# Nanobody mutations against a bacterial cytidine deaminase

Target, a bacterial cytidine deaminase: MLINDKVLLQMANDARKNAYCPYSKFPVGAALLCSDGAVFTGVNVENAVNGLSICAERTAIFKAISEGHHDFVKLAVSCASDACRPCGACRQVIFEHAPEIEILMGNPDGSFVRTTIRDLLPEAFERPG

Starting nanobody, numbered sequentially along its chain: QVKLEESGGGLVQAGGSLRLSCAASGSVSRIKEIGWFRQAPGKEREFVADIDMDKNIPYYADSVKGRFTIYRDNYKNTVYLQMNSLKPEDTAVYYCNAEMKYADTFYWGQGTQVTVSS

The predicted pose of the binder on its target:
Amino acid sequence: MLINDKVLLQMANDARKNAYCPYSKFPVGAALLCSDGAVFTGVNVENAVNGLSICAERTAIFKAISEGHHDFVKLAVSCASDACRPCGACRQVIFEHAPEIEILMGNPDGSFVRTTIRDLLPEAFERPG
Amino acid sequence: QVKLEESGGGLVQAGGSLRLSCAASGSVSRIKEIGWFRQAPGKEREFVADIDMDKNIPYYADSVKGRFTIYRDNYKNTVYLQMNSLKPEDTAVYYCNAEMKYADTFYWGQGTQVTVSS
Repeated sequence: MLINDKVLLQMANDARKNAYCPYSKFPVGAALLCSDGAVFTGVNVENAVNGLSICAERTAIFKAISEGHHDFVKLAVSCASDACRPCGACRQVIFEHAPEIEILMGNPDGSFVRTTIRDLLPEAFERPG
Repeated sequence: QVKLEESGGGLVQAGGSLRLSCAASGSVSRIKEIGWFRQAPGKEREFVADIDMDKNIPYYADSVKGRFTIYRDNYKNTVYLQMNSLKPEDTAVYYCNAEMKYADTFYWGQGTQVTVSS
């Protein structure tokens, strides 16, 4: 192993400085831990058209998938809010690719709240079959 | 409840060493990890190192690996951070932290100032 939870959250926090967030001015960082120990970071990348903006969590997940990683065990999210929460769209994307993933929702002081994607998105949408 | 008392901070020249101590009291059997964060002026608090109290396994931030060593006293609920080869960028208030085993609960010390002069 093994990156512990505080190291993973620190990686998410360090990534935040690379966020492109001129509209919200609210940088978010994410760090995605794969089962083989690989970590992919992500940041929010905003667009003037809100529907084209991409959250930190999706950036990290899409990067990992494009590099051939599919087994995700833990996701840390960091921002200036207490218990930094994924938005609803990000919760659906997280559920799609890692329905059992543990999520560390970071606090500004470096502590965190632990949860799962199933707790954050109960009764998540799934396509029949 | 857990209380954390820090000591050992001070002023040191670059290349020097300091040892920080964190003494835990209260519900100490419920502590999962004890460790250190630091916060420099104008910066966010960052993880430095911690140690698992049952397995005695240390973890380090990349910025301090090879220079800092965290360890515990077997007979006391005290954790030490040996800081060697100190750099001016290590200047910060160092906070002891305890993460609890069964809840998303963290306890913090009051902080101790470490200043590394060039």

All structures and changes in binding described here are computational predictions that have not been checked by measurement.

## 1. Tyrosine in place of Phe106

With tyrosine in place of Phe106, in the nanobody's CDR3, the modelled interface deteriorates sharply. The original phenylalanine lies against Ser111 and Phe112 on a strand of the target, whereas the mutant cannot be placed on the target reliably. Tyrosine adds only a hydroxyl, so the site may lack either room or a hydrogen-bond partner for it. The starting design remains the best so far.

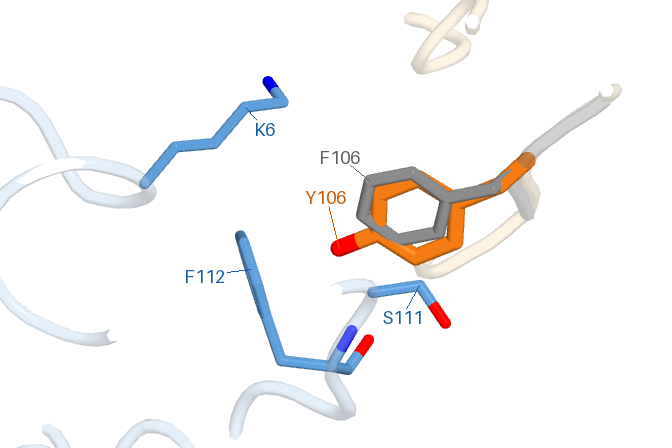
Tyrosine in place of Phe106 near target Lys6, Ser111 and Phe112, with the old side chain in gray, the new one in orange and the target's residues in blue. Throughout, dashed lines are the polar contacts of just the one model drawn; the discussion ignores those that don't recur across predictions.

## 2. Histidine in place of Phe106

Histidine in place of Phe106 is predicted to impair binding severely. No dependable binding arrangement emerges to compare with phenylalanine's contacts at target Ser111 and Phe112. Histidine keeps a flat ring, but a smaller and more polar one, which suggests that aromatic character alone is not enough here. Phe106 stays.

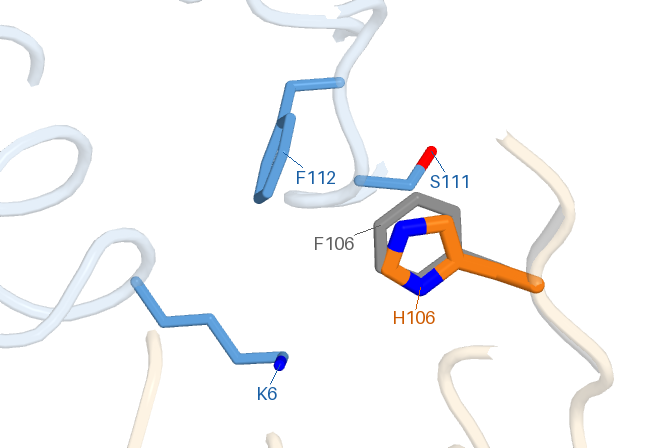
Histidine in place of Phe106, beside target Lys6, Ser111 and Phe112.

## 3. Glutamate in place of Phe106

The mutant with glutamate in place of Phe106 underperforms in silico by a wide margin. Its position on the target is uncertain, and the ring that covered target Ser111 and Phe112 is gone. A carboxylate is costly to shield from water and offers little nonpolar surface. All three replacements add polarity, so this patch probably prefers a purely hydrophobic ring, and phenylalanine is kept.

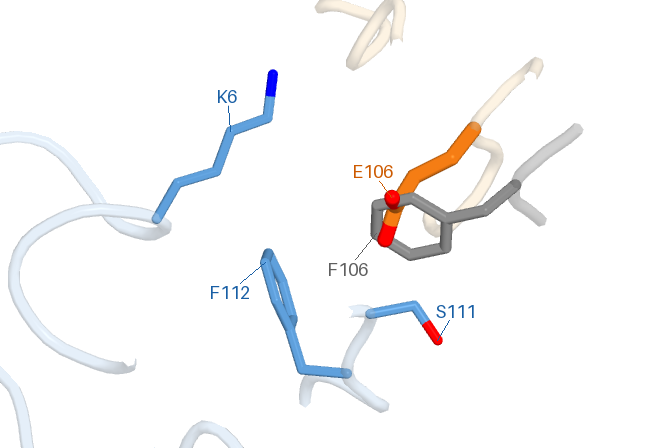
Glutamate in place of Phe106, shown with target Lys6, Ser111 and Phe112.

## 4. Histidine in place of Asp104

Histidine in place of Asp104, also in CDR3, is predicted to diminish binding greatly. The aspartate rests against target Val113 and Arg114 and forms a hydrogen bond to the Arg114 backbone. The mutant yields no trustworthy complex. A backbone partner offers little freedom in distance or angle, and a bulkier ring may be unable to meet that geometry. The mutation is dropped.

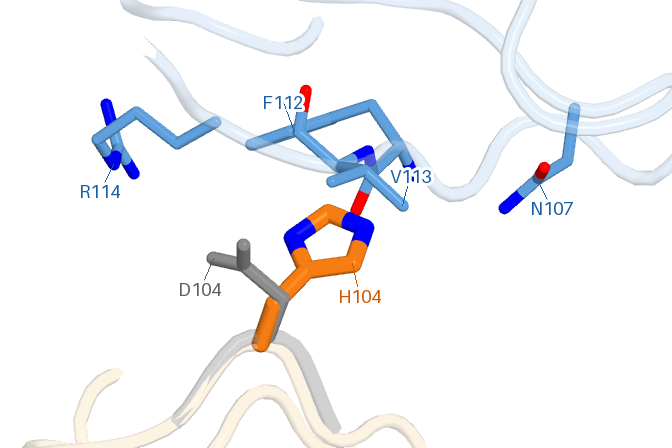
Histidine in place of Asp104, near target Asn107, Phe112, Val113 and Arg114.

## 5. Glutamate in place of Asp104

With glutamate in place of Asp104, the nanobody is predicted to bind more weakly. Glutamate preserves the hydrogen bond to the backbone of target Arg114 and still touches that residue, but it loses aspartate's contact with Val113. Since the charge is unchanged, the extra methylene is the likely problem: a longer side chain may have to swing away from Val113 to make the same bond. The starting design is still the best so far.

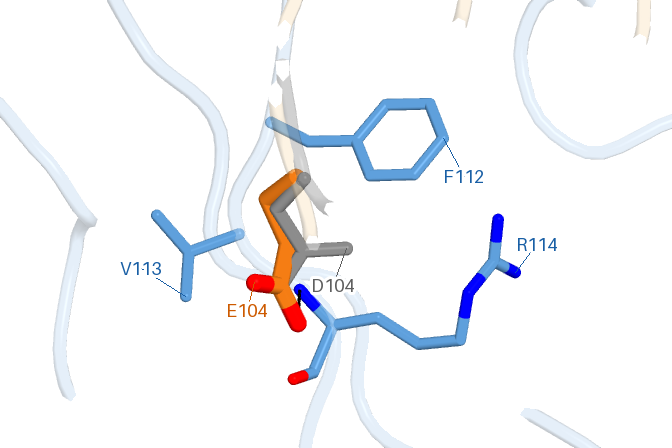
Glutamate in place of Asp104, alongside target Phe112, Val113 and Arg114.

## 6. Lysine in place of Asp104

The modelled interface deteriorates badly with lysine in place of Asp104. Where aspartate fits against target Val113 and Arg114, lysine leaves the binding mode unresolved. It is much longer and would bring a positive charge near the target's arginine, and either feature could be responsible. Lysine is not carried forward.

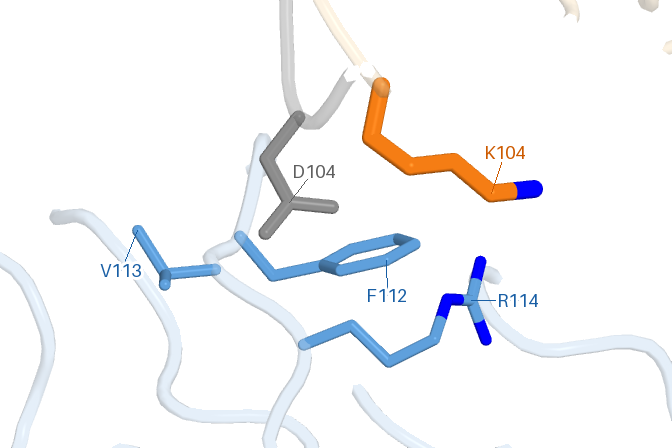
Lysine in place of Asp104, with target Phe112, Val113 and Arg114.

## 7. Tryptophan in place of Asp104

Tryptophan in place of Asp104 heavily underperforms in silico. No convincing complex is found, so there is no sign that the large ring can replace aspartate's packing or its hydrogen bond to the target's Arg114 backbone. Every larger residue tried here has fared worse, whatever its charge, which points to limited space. The best design so far is unchanged.

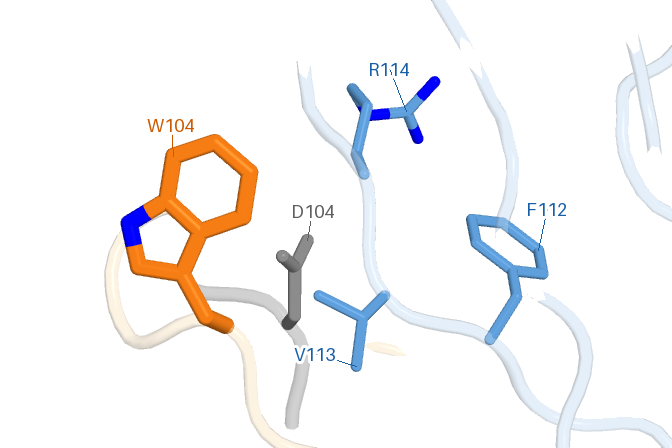
Tryptophan in place of Asp104, next to target Phe112, Val113 and Arg114.

## 8. Serine in place of Tyr59

Serine in place of Tyr59, in CDR2, is predicted to bind far more weakly. The tyrosine leans on Asn4, in the loop at the target's N-terminus, while the mutant has no well-defined placement. Serine retains a hydroxyl but has neither the reach nor the broad face of the ring, and those are probably what this contact needs. Tyr59 is retained.

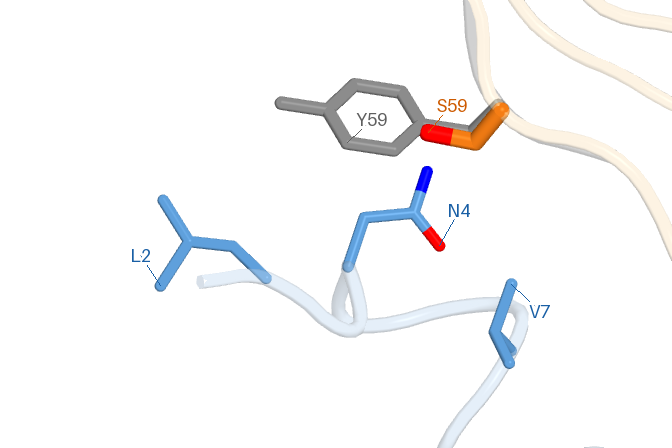
Serine in place of Tyr59, near target Leu2, Asn4 and Val7.

## 9. Aspartate in place of Tyr59

Predicted binding is greatly diminished by aspartate in place of Tyr59. The ring that met target Asn4 is removed, and the model again fails to settle on a complex. Aspartate can accept hydrogen bonds from an amide, but a short, charged group appears to be a poor substitute for a flat packing surface. The starting design stays.

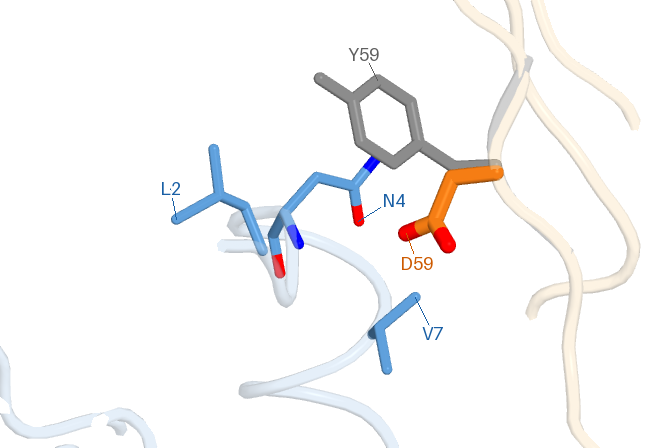
Aspartate in place of Tyr59, beside target Leu2, Asn4 and Val7.

## 10. Serine in place of Asp104

With serine in place of Asp104, the modelled interface improves. Serine keeps both the contact with target Val113 and the hydrogen bond to the Arg114 backbone, though it no longer packs against Arg114. A negative charge is therefore not required here, despite the neighbouring arginine. A small, neutral hydroxyl plausibly makes the bond with less crowding and a lower cost of shedding water, consistent with the poorer results for all the larger residues. This mutant becomes the best design so far.

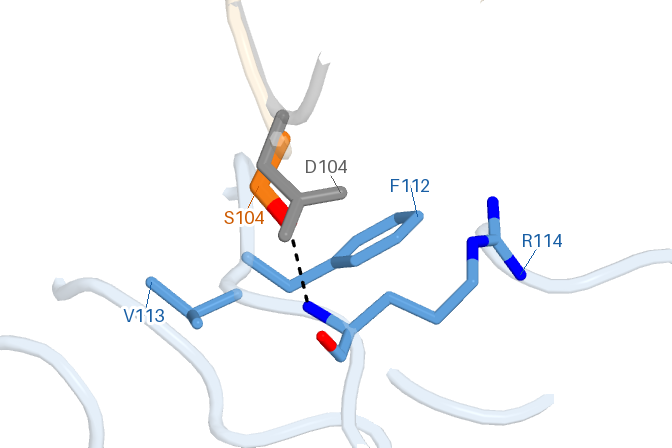
Serine in place of Asp104, shown with target Phe112, Val113 and Arg114.

## 11. Histidine in place of Asp50

Added to the Ser104 design, histidine in place of Asp50 in CDR2 is predicted to impair binding drastically. The aspartate does two jobs, forming a hydrogen bond with target Asn4 and a salt bridge with target Lys6. The mutant gives no credible complex. Histidine is larger and lacks the negative charge, so it likely disrupts the pairing with the lysine. Asp50 is kept.

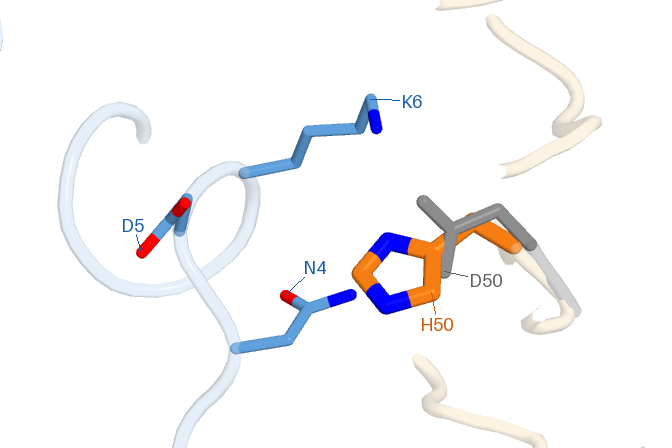
Histidine in place of Asp50, near target Asn4, Asp5 and Lys6.

## 12. Methionine in place of Ile34

Methionine in place of Ile34, in CDR1, outperforms the best design so far in silico. Neither side chain makes a lasting contact with the target, but the nanobody's adjacent Glu33 gains a hydrogen bond to target Asn4. The effect therefore seems indirect. Exchanging a branched side chain for a flexible, unbranched one may adjust the nanobody's own packing and reposition Glu33, although the contacts do not establish this. The design with Met34 and Ser104 is carried forward.

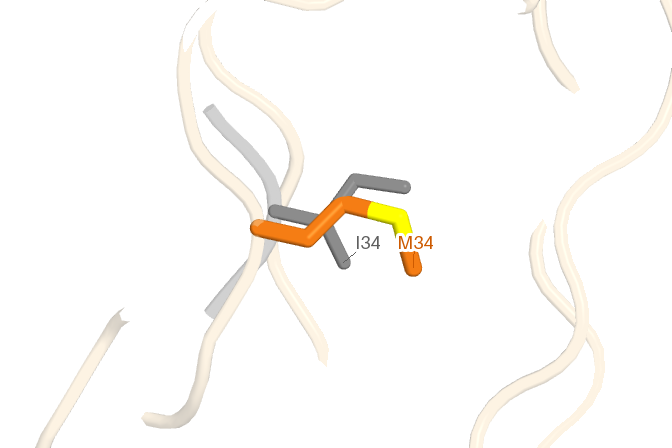
Methionine in place of Ile34, with no target residue close enough to be drawn.

## 13. Lysine in place of Tyr59

The mutant with lysine in place of Tyr59 is predicted to bind much more weakly. In the best design so far, the tyrosine spreads across target Leu2, Ile3 and Asn4, and with lysine the nanobody's placement becomes unreliable. Lysine has length, but its flexible, charged chain is ill suited to covering this partly hydrophobic stretch. Together with the serine and aspartate mutants, this suggests that the ring is what matters. Tyr59 stays.

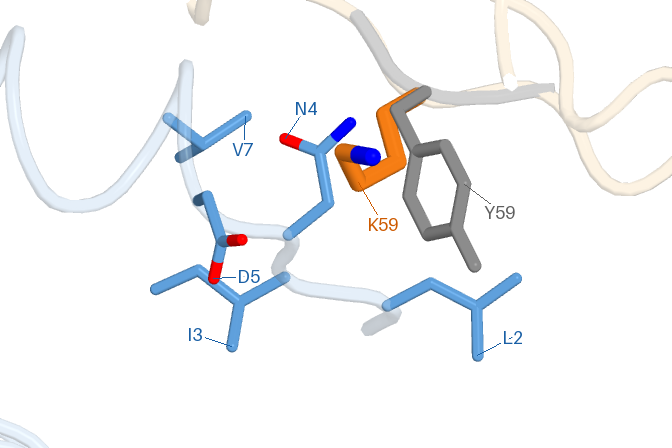
Lysine in place of Tyr59, alongside target Leu2, Ile3, Asn4, Asp5 and Val7.

## 14. Tyrosine in place of Asn97

Tyrosine in place of Asn97, at the base of CDR3, is predicted to diminish binding. Asparagine only grazes target Lys6, whereas tyrosine packs against it. The nanobody's Phe106 also gains contact with Lys6, and its Phe47 with target Asn4.

Elsewhere, the nanobody's Glu33 loses its hydrogen bond to target Asn4, Glu44 its salt bridge to target Arg16, and Tyr59 its contact with target Leu2. The bulky ring appears to shift the whole interface, giving up more than the added packing is worth. Asn97 is retained.

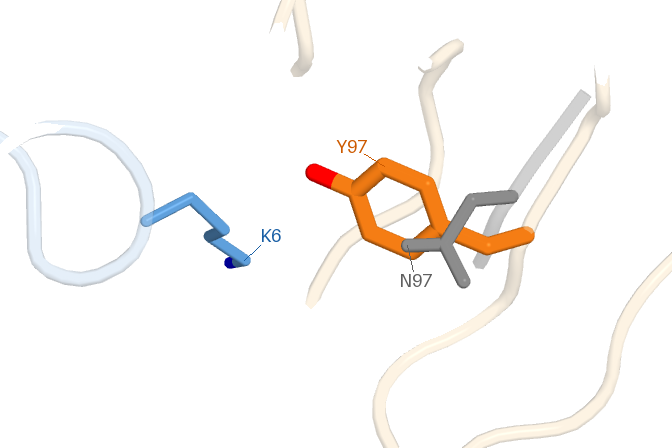
Tyrosine in place of Asn97, next to target Lys6.

## 15. Arginine in place of Lys32

Arginine in place of Lys32, in CDR1, leaves predicted binding about the same. Lysine forms a salt bridge with target Asp5 and sits near the like charge of target Arg114. Arginine loses the bridge and remains near Arg114, and the contacts do not explain why this costs so little. With no clear gain, Lys32 is kept.

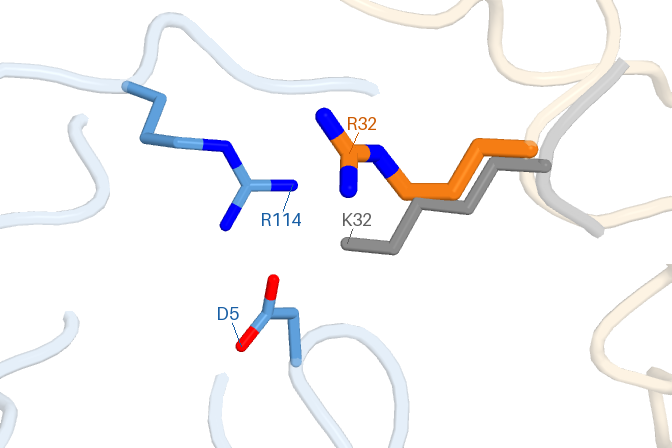
Arginine in place of Lys32, with target Asp5 and Arg114.

## The best design and what the target favors

The best design overall has methionine in place of Ile34 and serine in place of Asp104. Its interface is modelled with confidence, and it is predicted to bind far more tightly than the starting nanobody.

Final sequence: QVKLEESGGGLVQAGGSLRLSCAASGSVSRIKEMGWFRQAPGKEREFVADIDMDKNIPYYADSVKGRFTIYRDNYKNTVYLQMNSLKPEDTAVYYCNAEMKYASTFYWGQGTQVTVSS

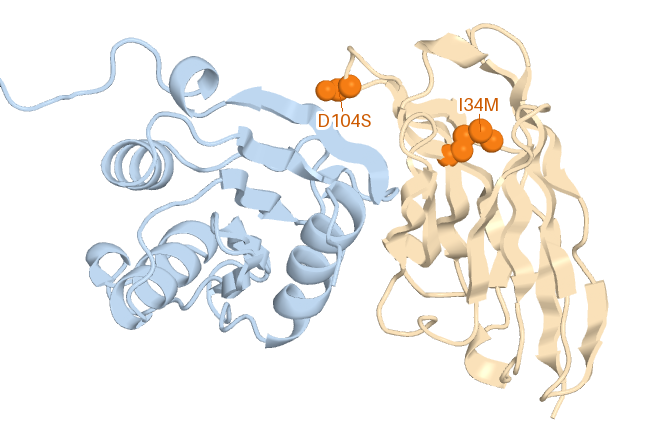
The whole final complex, with the target in pale blue, the nanobody in pale orange and the side chains that differ from the start as orange spheres.

The predictions favor acidic side chains around target Lys6, which forms salt bridges with the nanobody's Glu33, Asp50 and Glu99 and is flanked by its Phe37 and Phe47. Glu33 and Asp50 also hydrogen-bond to target Asn4, while Glu99 pairs with target Arg114 and Glu44 with target Arg16. Of these nanobody residues, only Asp50 is tested by mutation.

On either side, the models favor aromatic packing: tyrosine at nanobody position 59 over target Leu2 to Asn4, and phenylalanine at 106 against target Ser111 and Phe112. Position 104 does best with a small, neutral side chain that can hydrogen-bond to the target's Arg114 backbone while touching Val113. Methionine is preferred to isoleucine at 34, apparently indirectly, and position 32 accepts lysine or arginine.

The predictions argue against adding polarity at nanobody position 106, removing the ring at 59, giving up the acid at 50, using anything larger than aspartate at 104, or putting a bulky ring at 97.